The target is a bacterial peptidase M15A C-terminal domain-containing protein.

Target sequence: MAEKSTRLNDLPVAEHFRLREFECPCCHCVRLCPLLVELLEAVRAQWGKPVVISSGYRCPSHNKRVKGAARSLHLEGRAADVLVPFNEQPAVEVFARRAGFTQVIPYGRRNFMHLGIA

Starting binder: GLEFFVKSIEKRLEELEKEGVPGAKEQLEKFKKFSSYEKFKKNPIISKQKDKIKEKDGKPYVPLKLSFSDKGKYYSFELFNFISKEVAKEYLQ

Folding the sequences together gives this model.
């Protein structure tokens, strides 16, 4: 029991988010701006559904591999790609801008959105 | 956000103290001082690196680093995020 919660550093960073949800998948490193998580909680509250992170921090190697922009906010822990069904993206866009995100990019039938803080 | 994260770390350290983990009480005291810096609130960065497993009193941990910069000076705090030896082996692979 004592070491169960320390496995792979599963630390809560908000009511509904844990640090590992934002890890780079290739190296498990993480950089995270706490404001990002605060805004994601606001989106979750308005949307009424769990916000699933598909991409958080990207290390330089991973960002290059996925052909991310050289100055991607994912490199700084200031962006998250979140799973949003195509038909719900217009509503979540409103929630995200209202919450304070400055980069809000829907990806249509790919069923995700990029949410970032410049 | 930041307030929740600070409370989350304090709770984690309090749990480690109740479990008898050496150094947890001292680290909680240091963290409260670190998190009280006004400049910490400006642009904290939370980071973890996979290949930086360290030991404290014979127990492996993966450091979770909190940092901020103010007028060119760098301030940091390292949390002892202890893990089992089995997890440490898996994490290094």
């Amino acid at each position: 029991m004592a070491e169960k919660s320390t496995r792979l550093n599963d630390l809560p960073v908000a009511e509904h988010f844990r640090l590992r949800e934002f890890e780079c998948p290739c190296c498990h490193c993480v950089r995270l701006c706490p404001l990002l998580v605060e805004l994601l909680e606001a989106v979750r509250a308005q949307w009424g559904k769990p916000v699933v992170i598909s991409s958080g921090y990207r290390c330089p190697s991973h960002n290059k591999r996925v052909k991310g922009a050289a100055r991607s906010l994912h490199l700084e822990g200031r962006a998250a790609d979140v799973l949003v069904p195509f038909n719900e993206q217009p509503a979540v866009e409103v929630f995200a801008r209202r919450a304070g995100f400055t980069q809000v990019i829907p990806y249509g039938r790919r069923n995700f959105m990029h949410l970032g803080i410049a | 956000g930041l307030e929740f994260f600070v409370k989350s770390i304090e709770k984690r350290l309090e749990e480690l103290e109740k479990e008898g983990v050496p150094g947890a009480k001292e680290q909680l005291e240091k963290f409260k001082k670190f998190s009280s810096y006004e400049k910490f609130k400006k642009n904290p960065i939370i980071s973890k690196q996979k290949d930086k497993i360290k030991e404290k009193d014979g127990k492996p941990y993966v450091p979770l680093k909190l940092s901020f910069s103010d007028k060119g000076k760098y301030y940091s705090f390292e949390l002892f995020n202890f893990i089992s030896k089995e997890v440490a082996k898996e994490y290094l692979q």

All structures here are computed, and each change in binding is a model's assessment of the variant's interface, not a measurement.

Round 1 changes the binder's P to Y at position 44, and predicted affinity stays about the same. In this loop, proline only grazes target L32, C33 and P34. Tyrosine rests against P34, and the adjoining binder strand picks up contacts with target C33, L32 and L8. The extra contact brings no clear benefit, so the starting design remains the template, the best design so far, on which the next substitutions are made.

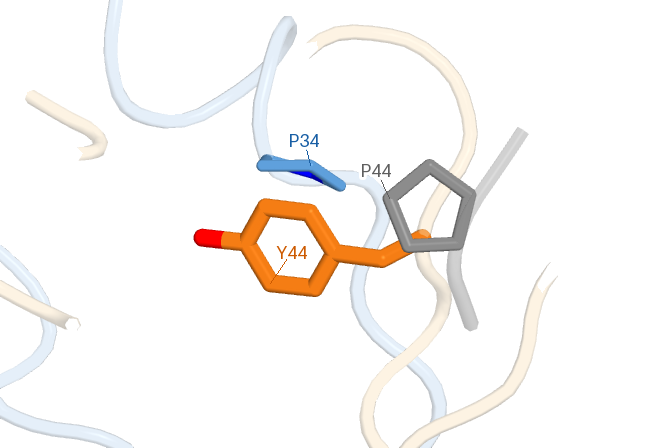
P to Y at position 44 beside target P34, with the old side chain in gray, the new one in orange and the target in blue. Here and below, any dashes link polar atoms that lie close in one sampled model; the discussion ignores those that don't recur across predictions.

Round 2 combines I to D at position 45, N to K at position 81 and I to V at position 83. Predicted affinity decreases. In the template, binder I45 lightly contacts target R31 and L32 from the first strand, while loop residues N81 and I83 brush target N9 and L8. The variant cannot be placed reliably. Aspartate is a poor strand former and may be the cause, but its effect is not isolated. The template is unchanged.

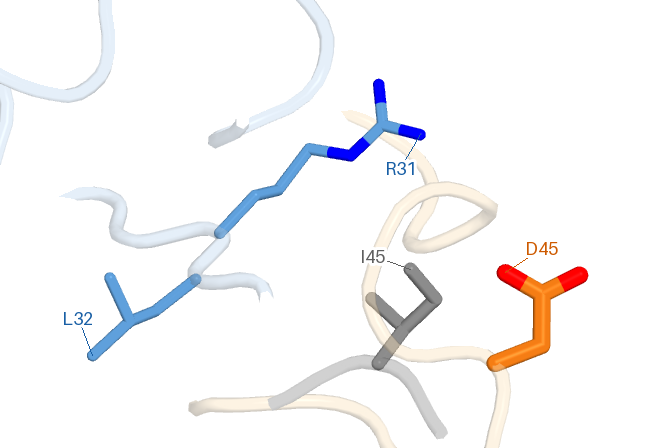
I to D at position 45, near target R31 and L32.

Round 3 tries I to E at position 9, R to L at position 12 and F to V at position 82, giving a poorer predicted binder. On the first helix, binder R12 hydrogen bonds to the backbone of target D10 and lies against L11, which binder I9 also grazes. F82, in a binder loop, has no consistent contact. The new binding arrangement is uncertain, but leucine cannot make arginine's hydrogen bond, and glutamate would put a charge near a nonpolar side chain. None of these is kept.

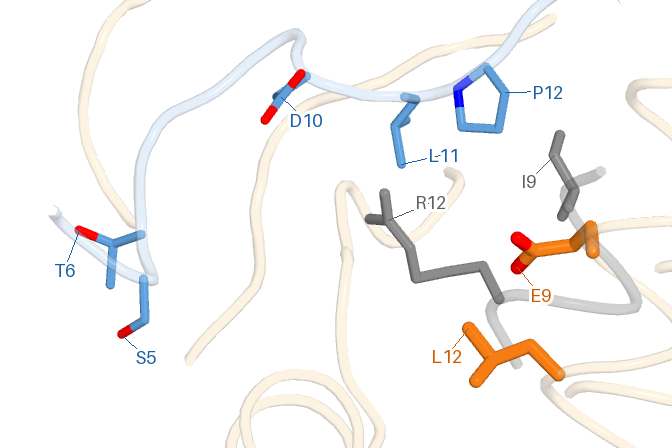
R to L at position 12 and I to E at position 9, with target S5, T6, D10, L11 and P12.

In round 4, the first helix takes F to E at position 4, F to V at position 5 and S to M at position 8. Predicted affinity is far lower. Binder F4 originally spans target P12 through E15, F5 covers target L11 and V13, and S8 hydrogen bonds to the backbone of target P12. The variant has no dependable placement, plausibly because both aromatic rings and the hydroxyl disappear together. The template stands.

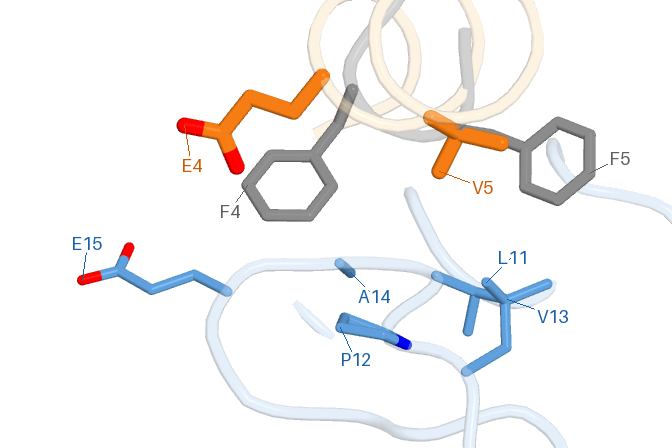
F to V at position 5 and F to E at position 4, along target L11 through E15.

Round 5 makes one substitution, S to T at position 47, which is predicted to strengthen binding. Serine on the binder's first strand simply rests against target V30. Threonine pairs with V30 backbone to backbone and makes a further hydrogen bond to its main chain. Threonine keeps the hydroxyl and adds a branch that favors extended strands, which may hold this segment in a shape suited to pairing. This variant becomes the template.

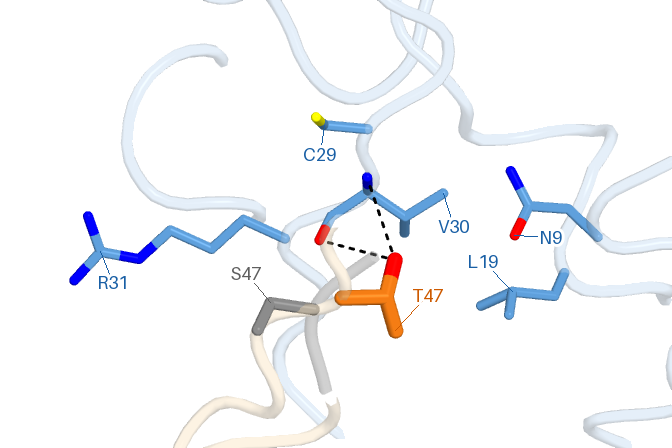
S to T at position 47, among target N9, L19, C29, V30 and R31.

Round 6 brings S to N at position 8, R to E at position 12 and K to A at position 48. The modelled interaction is essentially unchanged. Binder N8 still touches target P12 but loses the hydrogen bond, and E12 gives up contacts that are already faint in this template. The binder shifts, and position 48 trades contact with target C29 for backbone pairing with V30, while binder E90 loses its salt bridge to target R7. Gains and losses may cancel, and the template is retained.

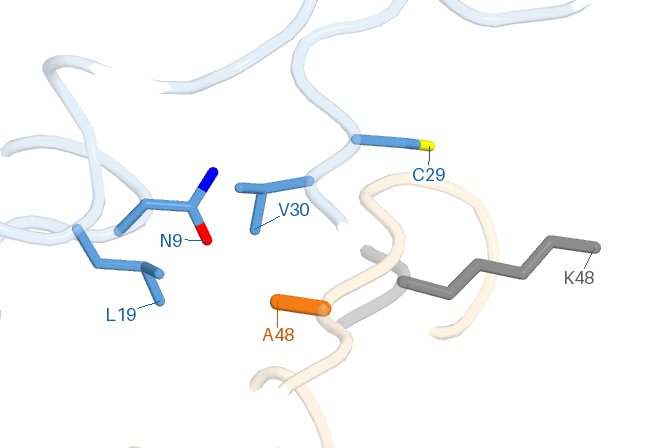
K to A at position 48, with target N9, L19, C29 and V30.

Round 7 pairs G to S at position 1 with F to A at position 5, and predicted affinity is lower. Position 1 skims target V13, A14 and E38 either way, and alanine still reaches V13. Elsewhere, the salt bridge from binder E90 to target R7 disappears, but new contacts form, including a hydrogen bond from binder T47 to target N9. These mixed changes do not clearly explain the decline. Neither substitution carries forward.

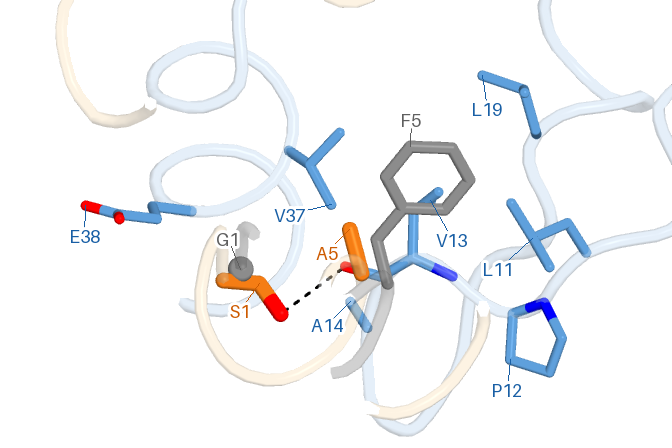
G to S at position 1 and F to A at position 5, with target residues including V13, A14 and E38.

Round 8 applies P to Y at position 44 to the template that now carries T47. The modelled interaction gets weaker. Proline makes only glancing contacts, whereas tyrosine lies against target C33 and R78 and hydrogen bonds to R78. The contacts do not account for the loss, a reminder that an added hydrogen bond need not improve a prediction. Proline stays.

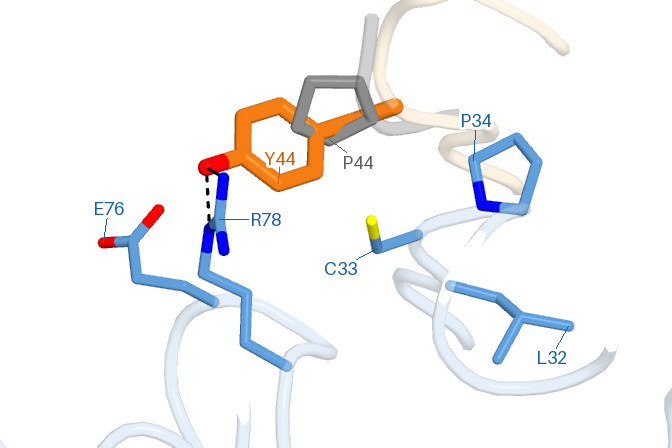
P to Y at position 44, near target L32, C33, P34, E76 and R78.

Round 9 introduces F to K at position 5, R to Y at position 12 and T to I at position 47. Predicted affinity decreases sharply. In the template, binder F5 covers target V13, R12 skims target D10 and L11, and T47 hydrogen bonds with target V30. No convincing complex emerges for the variant. Lysine would bring charge to a nonpolar patch, and isoleucine has threonine's branching without its hydroxyl, so either could contribute. The set is discarded.

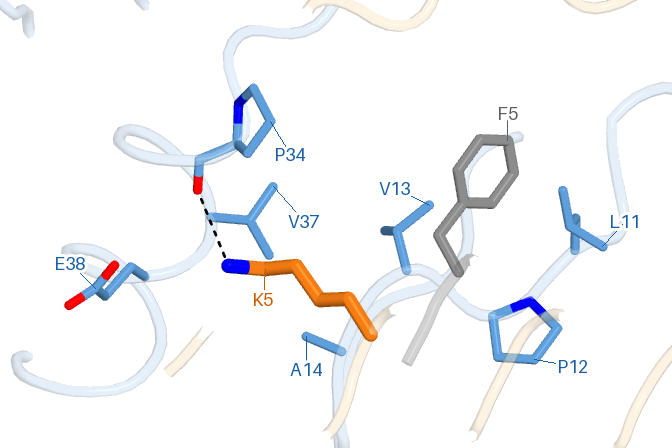
F to K at position 5, with target residues including L11, V13 and P34.

Round 10 tests N to L at position 43, T to K at position 47 and E to D at position 90, producing a much poorer predicted binder. Binder N43 has only a marginal contact with target P34, but T47 bonds to target V30 and E90 forms the salt bridge with target R7. The variant's position is unresolved. Lysine may disturb the strand pairing, and the shorter aspartate may struggle to reach R7. The template holds.

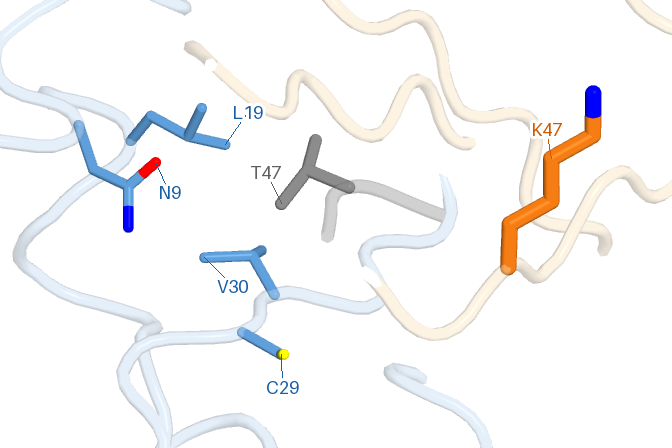
T to K at position 47, with the variant laid onto the template's pose beside target N9, L19, C29 and V30.

Round 11 makes F to A at position 4, R to K at position 12 and I to F at position 46. Together they are predicted to weaken binding greatly, and the variant has no reliable docking position. Alanine could hardly replace the ring that covers target P12 through E15, and phenylalanine may fit badly where binder I46 meets target R31. Binder R12 has little contact to lose. All three are dropped.

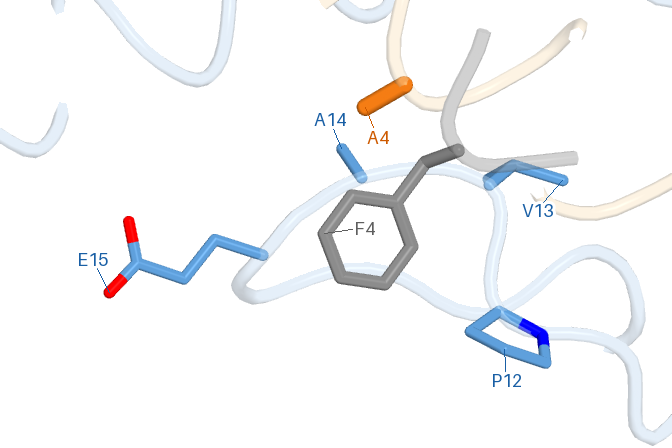
F to A at position 4, facing target P12, V13, A14 and E15.

Round 12 joins F to A at position 5 with K to T at position 48, and predicted affinity increases. Alanine keeps the contact with target V13. Where lysine leaned on target C29, threonine hydrogen bonds to N9 and to the V30 backbone, and its own backbone also pairs with V30.

The binder shifts, so that its I46 leaves target R31, pairs with the L32 backbone and sits against L19 and P34. The salt bridge to target R7 is lost. Since alanine at position 5 also appears in the weaker variant of round 7, T48 is the likelier source of the gain, although it is not tested alone. Both substitutions enter the template.

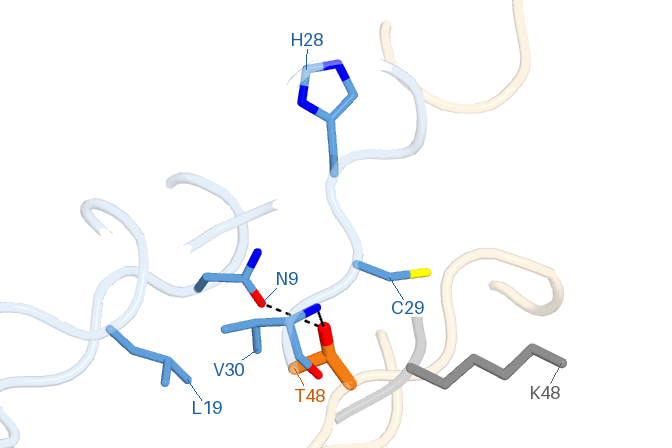
K to T at position 48, among target N9, L19, H28, C29 and V30.

In round 13, F to K at position 4 and I to P at position 46 make the modelled interaction far weaker. The variant finds no well-defined placement. Lysine removes the flat ring lying along target P12 through E15. Proline lacks a backbone NH and fits strands poorly, so it probably disrupts the pairing with target L32, along with isoleucine's contacts to L19 and P34. The template keeps F4 and I46.

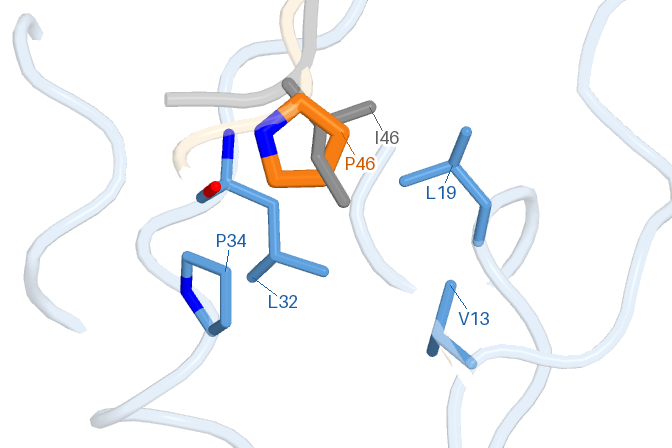
I to P at position 46, with target V13, L19, L32 and P34.

Round 14 combines F to T at position 4, L to H at position 64 and V to A at position 87. Predicted affinity is lower. Threonine reaches target V13 and A14 but misses P12 and E15, suggesting that it is too small for this stretch. Binder position 64 makes only slight contact before and after, position 87 loses its faint touch on target S5 and T6, and binder Y91 comes away from target H28. The variant is set aside.

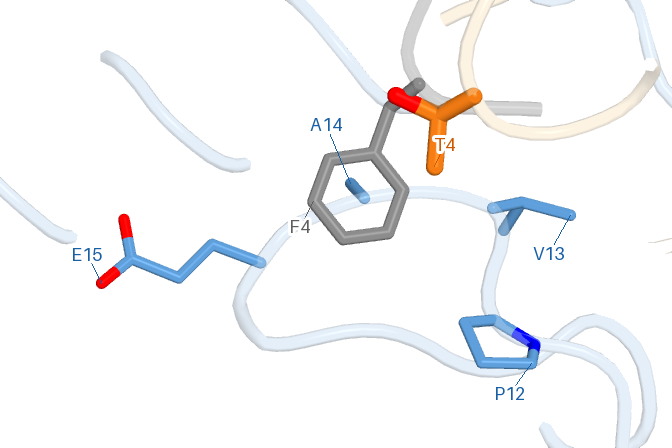
F to T at position 4, against target P12 through E15.

Round 15 changes E to I at position 17, with no appreciable effect on predicted affinity. This site on the binder's first helix makes no lasting target contact with either residue, which probably explains why removing its charge matters so little. The template keeps glutamate.

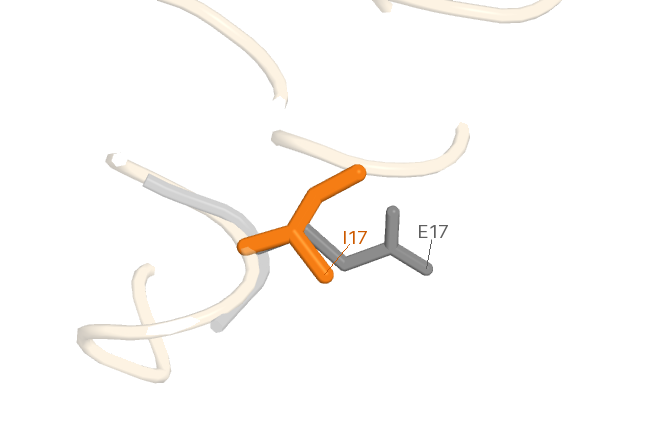
E to I at position 17, with no target residue close enough to be drawn.

Round 16 tries I to V at position 9, P to E at position 22 and P to Y at position 44. The result is a better predicted binder. The smaller valine draws back from target L11 while binder L64 gains contact with it. Loop position 22 stays off the target, and tyrosine rests on target P34, as proline does in this template. Tyrosine alone was neutral or harmful earlier, so the gain may reflect its new setting or the other substitutions. All three pass into the template.

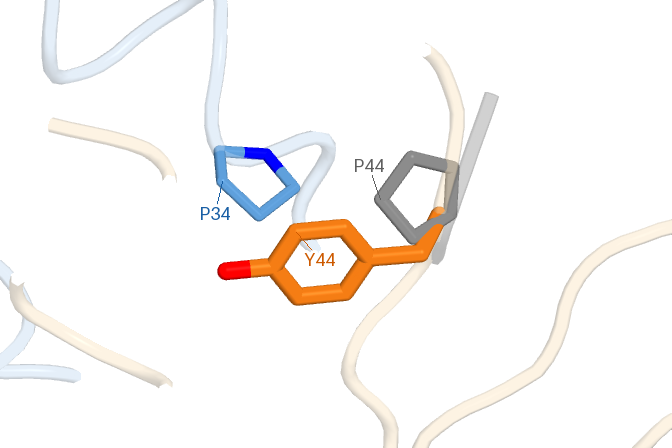
P to Y at position 44, next to target P34.

Round 17 alters the first strand with I to F at position 45, I to W at position 46 and T to N at position 48. Predicted affinity decreases. The binder shifts, and position 45, formerly against target R31, L32 and C33, takes over the L32 backbone pairing and the nonpolar site around L19 and P34. Tryptophan ends up on target R31, and asparagine merely brushes C29, without threonine's bonds to N9 and V30. Binder R12 also loses its bond to target D10. The strand appears to slip out of its favored alignment, and the template is left as it is.

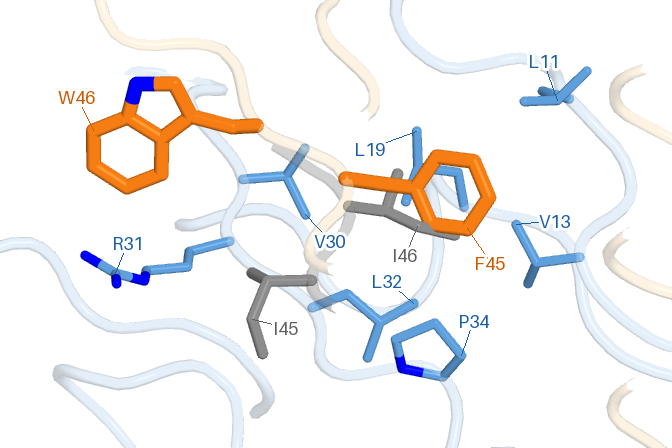
I to F at position 45 and I to W at position 46, with the old binder laid onto the new pose near target L19, R31, L32 and P34.

Round 18 brings S to P at position 8, I to M at position 46 and T to K at position 47, which are predicted to weaken binding severely. Methionine keeps the pairing with target L32 but moves from L19 and P34 to V13, and lysine stays against R31. Proline loses serine's hydrogen bond to target P12 and its contact with L11. It may also distort the helix, since binder F4 and A5 both lose contacts. Nothing is carried forward.

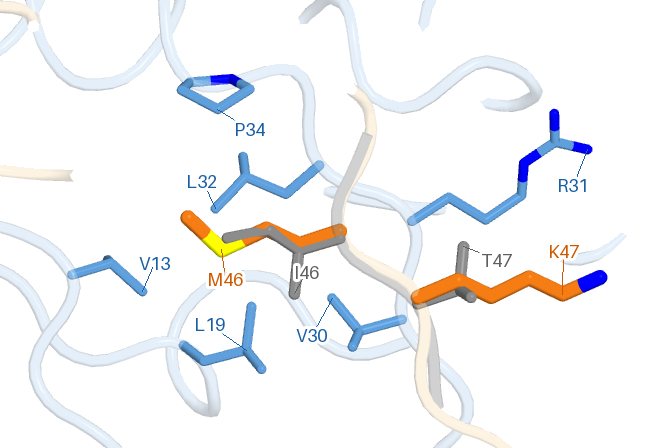
I to M at position 46 and T to K at position 47, with target V13, L19, V30, R31, L32 and P34.

Round 19 makes G to S at position 1, Y to H at position 37 and L to I at position 79. The modelled interaction gets stronger. Glycine grazes target V13 and E38, serine grazes only E38, and binder positions 37 and 79 have no persistent contact before or after. Elsewhere, binder R12 gains contact with target L11 and binder T48 with target L8, while binder T47 leaves target R31. The effect may be indirect, and the contacts single out no cause. All three substitutions are kept.

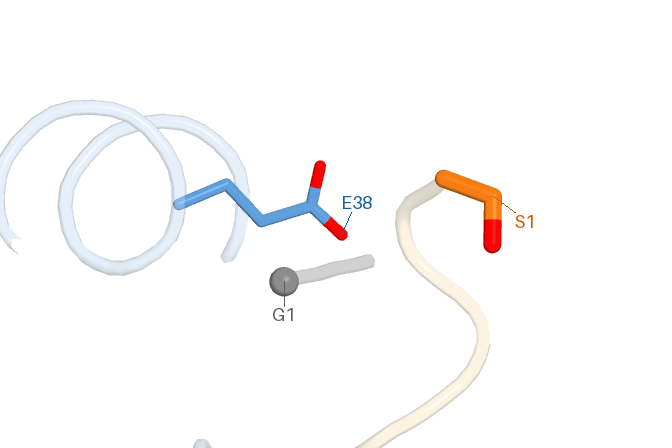
G to S at position 1 near target E38, with the old binder laid onto the new pose.

The round 19 design is the best overall, with far higher predicted affinity than the start. Its new residues are S1, A5, V9, E22, H37, Y44, T47, T48 and I79.

Final binder: SLEFAVKSVEKRLEELEKEGVEGAKEQLEKFKKFSSHEKFKKNYIITTQKDKIKEKDGKPYVPLKLSFSDKGKYYSFEIFNFISKEVAKEYLQ

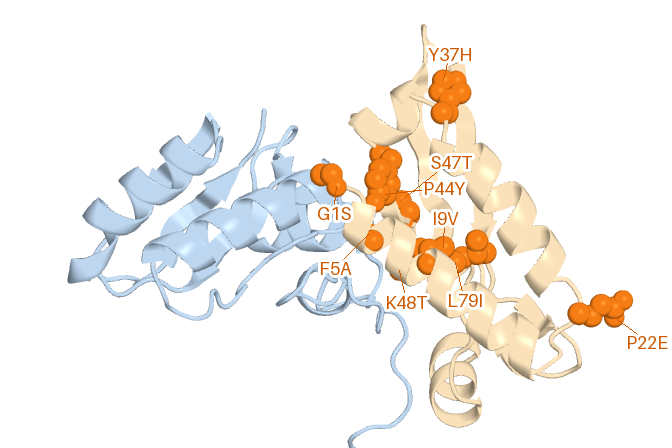
The whole final complex, with the target in pale blue, the binder in pale orange and side chains that differ from the start as orange spheres.

Against this target, the predictions favor a binder strand that pairs with the backbone of target V30 and L32 and carries branched side chains. Isoleucine suits position 45, along target R31 to C33, and position 46, against target L19 and P34. Threonine at 47 is the only substitution to raise predicted affinity by itself, and threonine at 48 supplies a hydroxyl beside target N9 and V30.

They also favor a helix along target D10 to E15, with a broad aromatic side chain at position 4 and a small hydrogen bond donor at position 8. Alanine can suffice at position 5, and binder R12 reaches the backbone of target D10. Around this core, binder L2 and Y44 cover target P34, binder L64 meets target L11, and binder V62, I83 and Y91 give target L8 nonpolar partners.

The patterns to avoid come mostly from combined substitutions, so individual blame is uncertain. Predicted affinity falls in variants that replace F4, put charge at positions 5, 9 or 45, place proline at 8 or 46, or crowd positions 45 to 47 with larger side chains.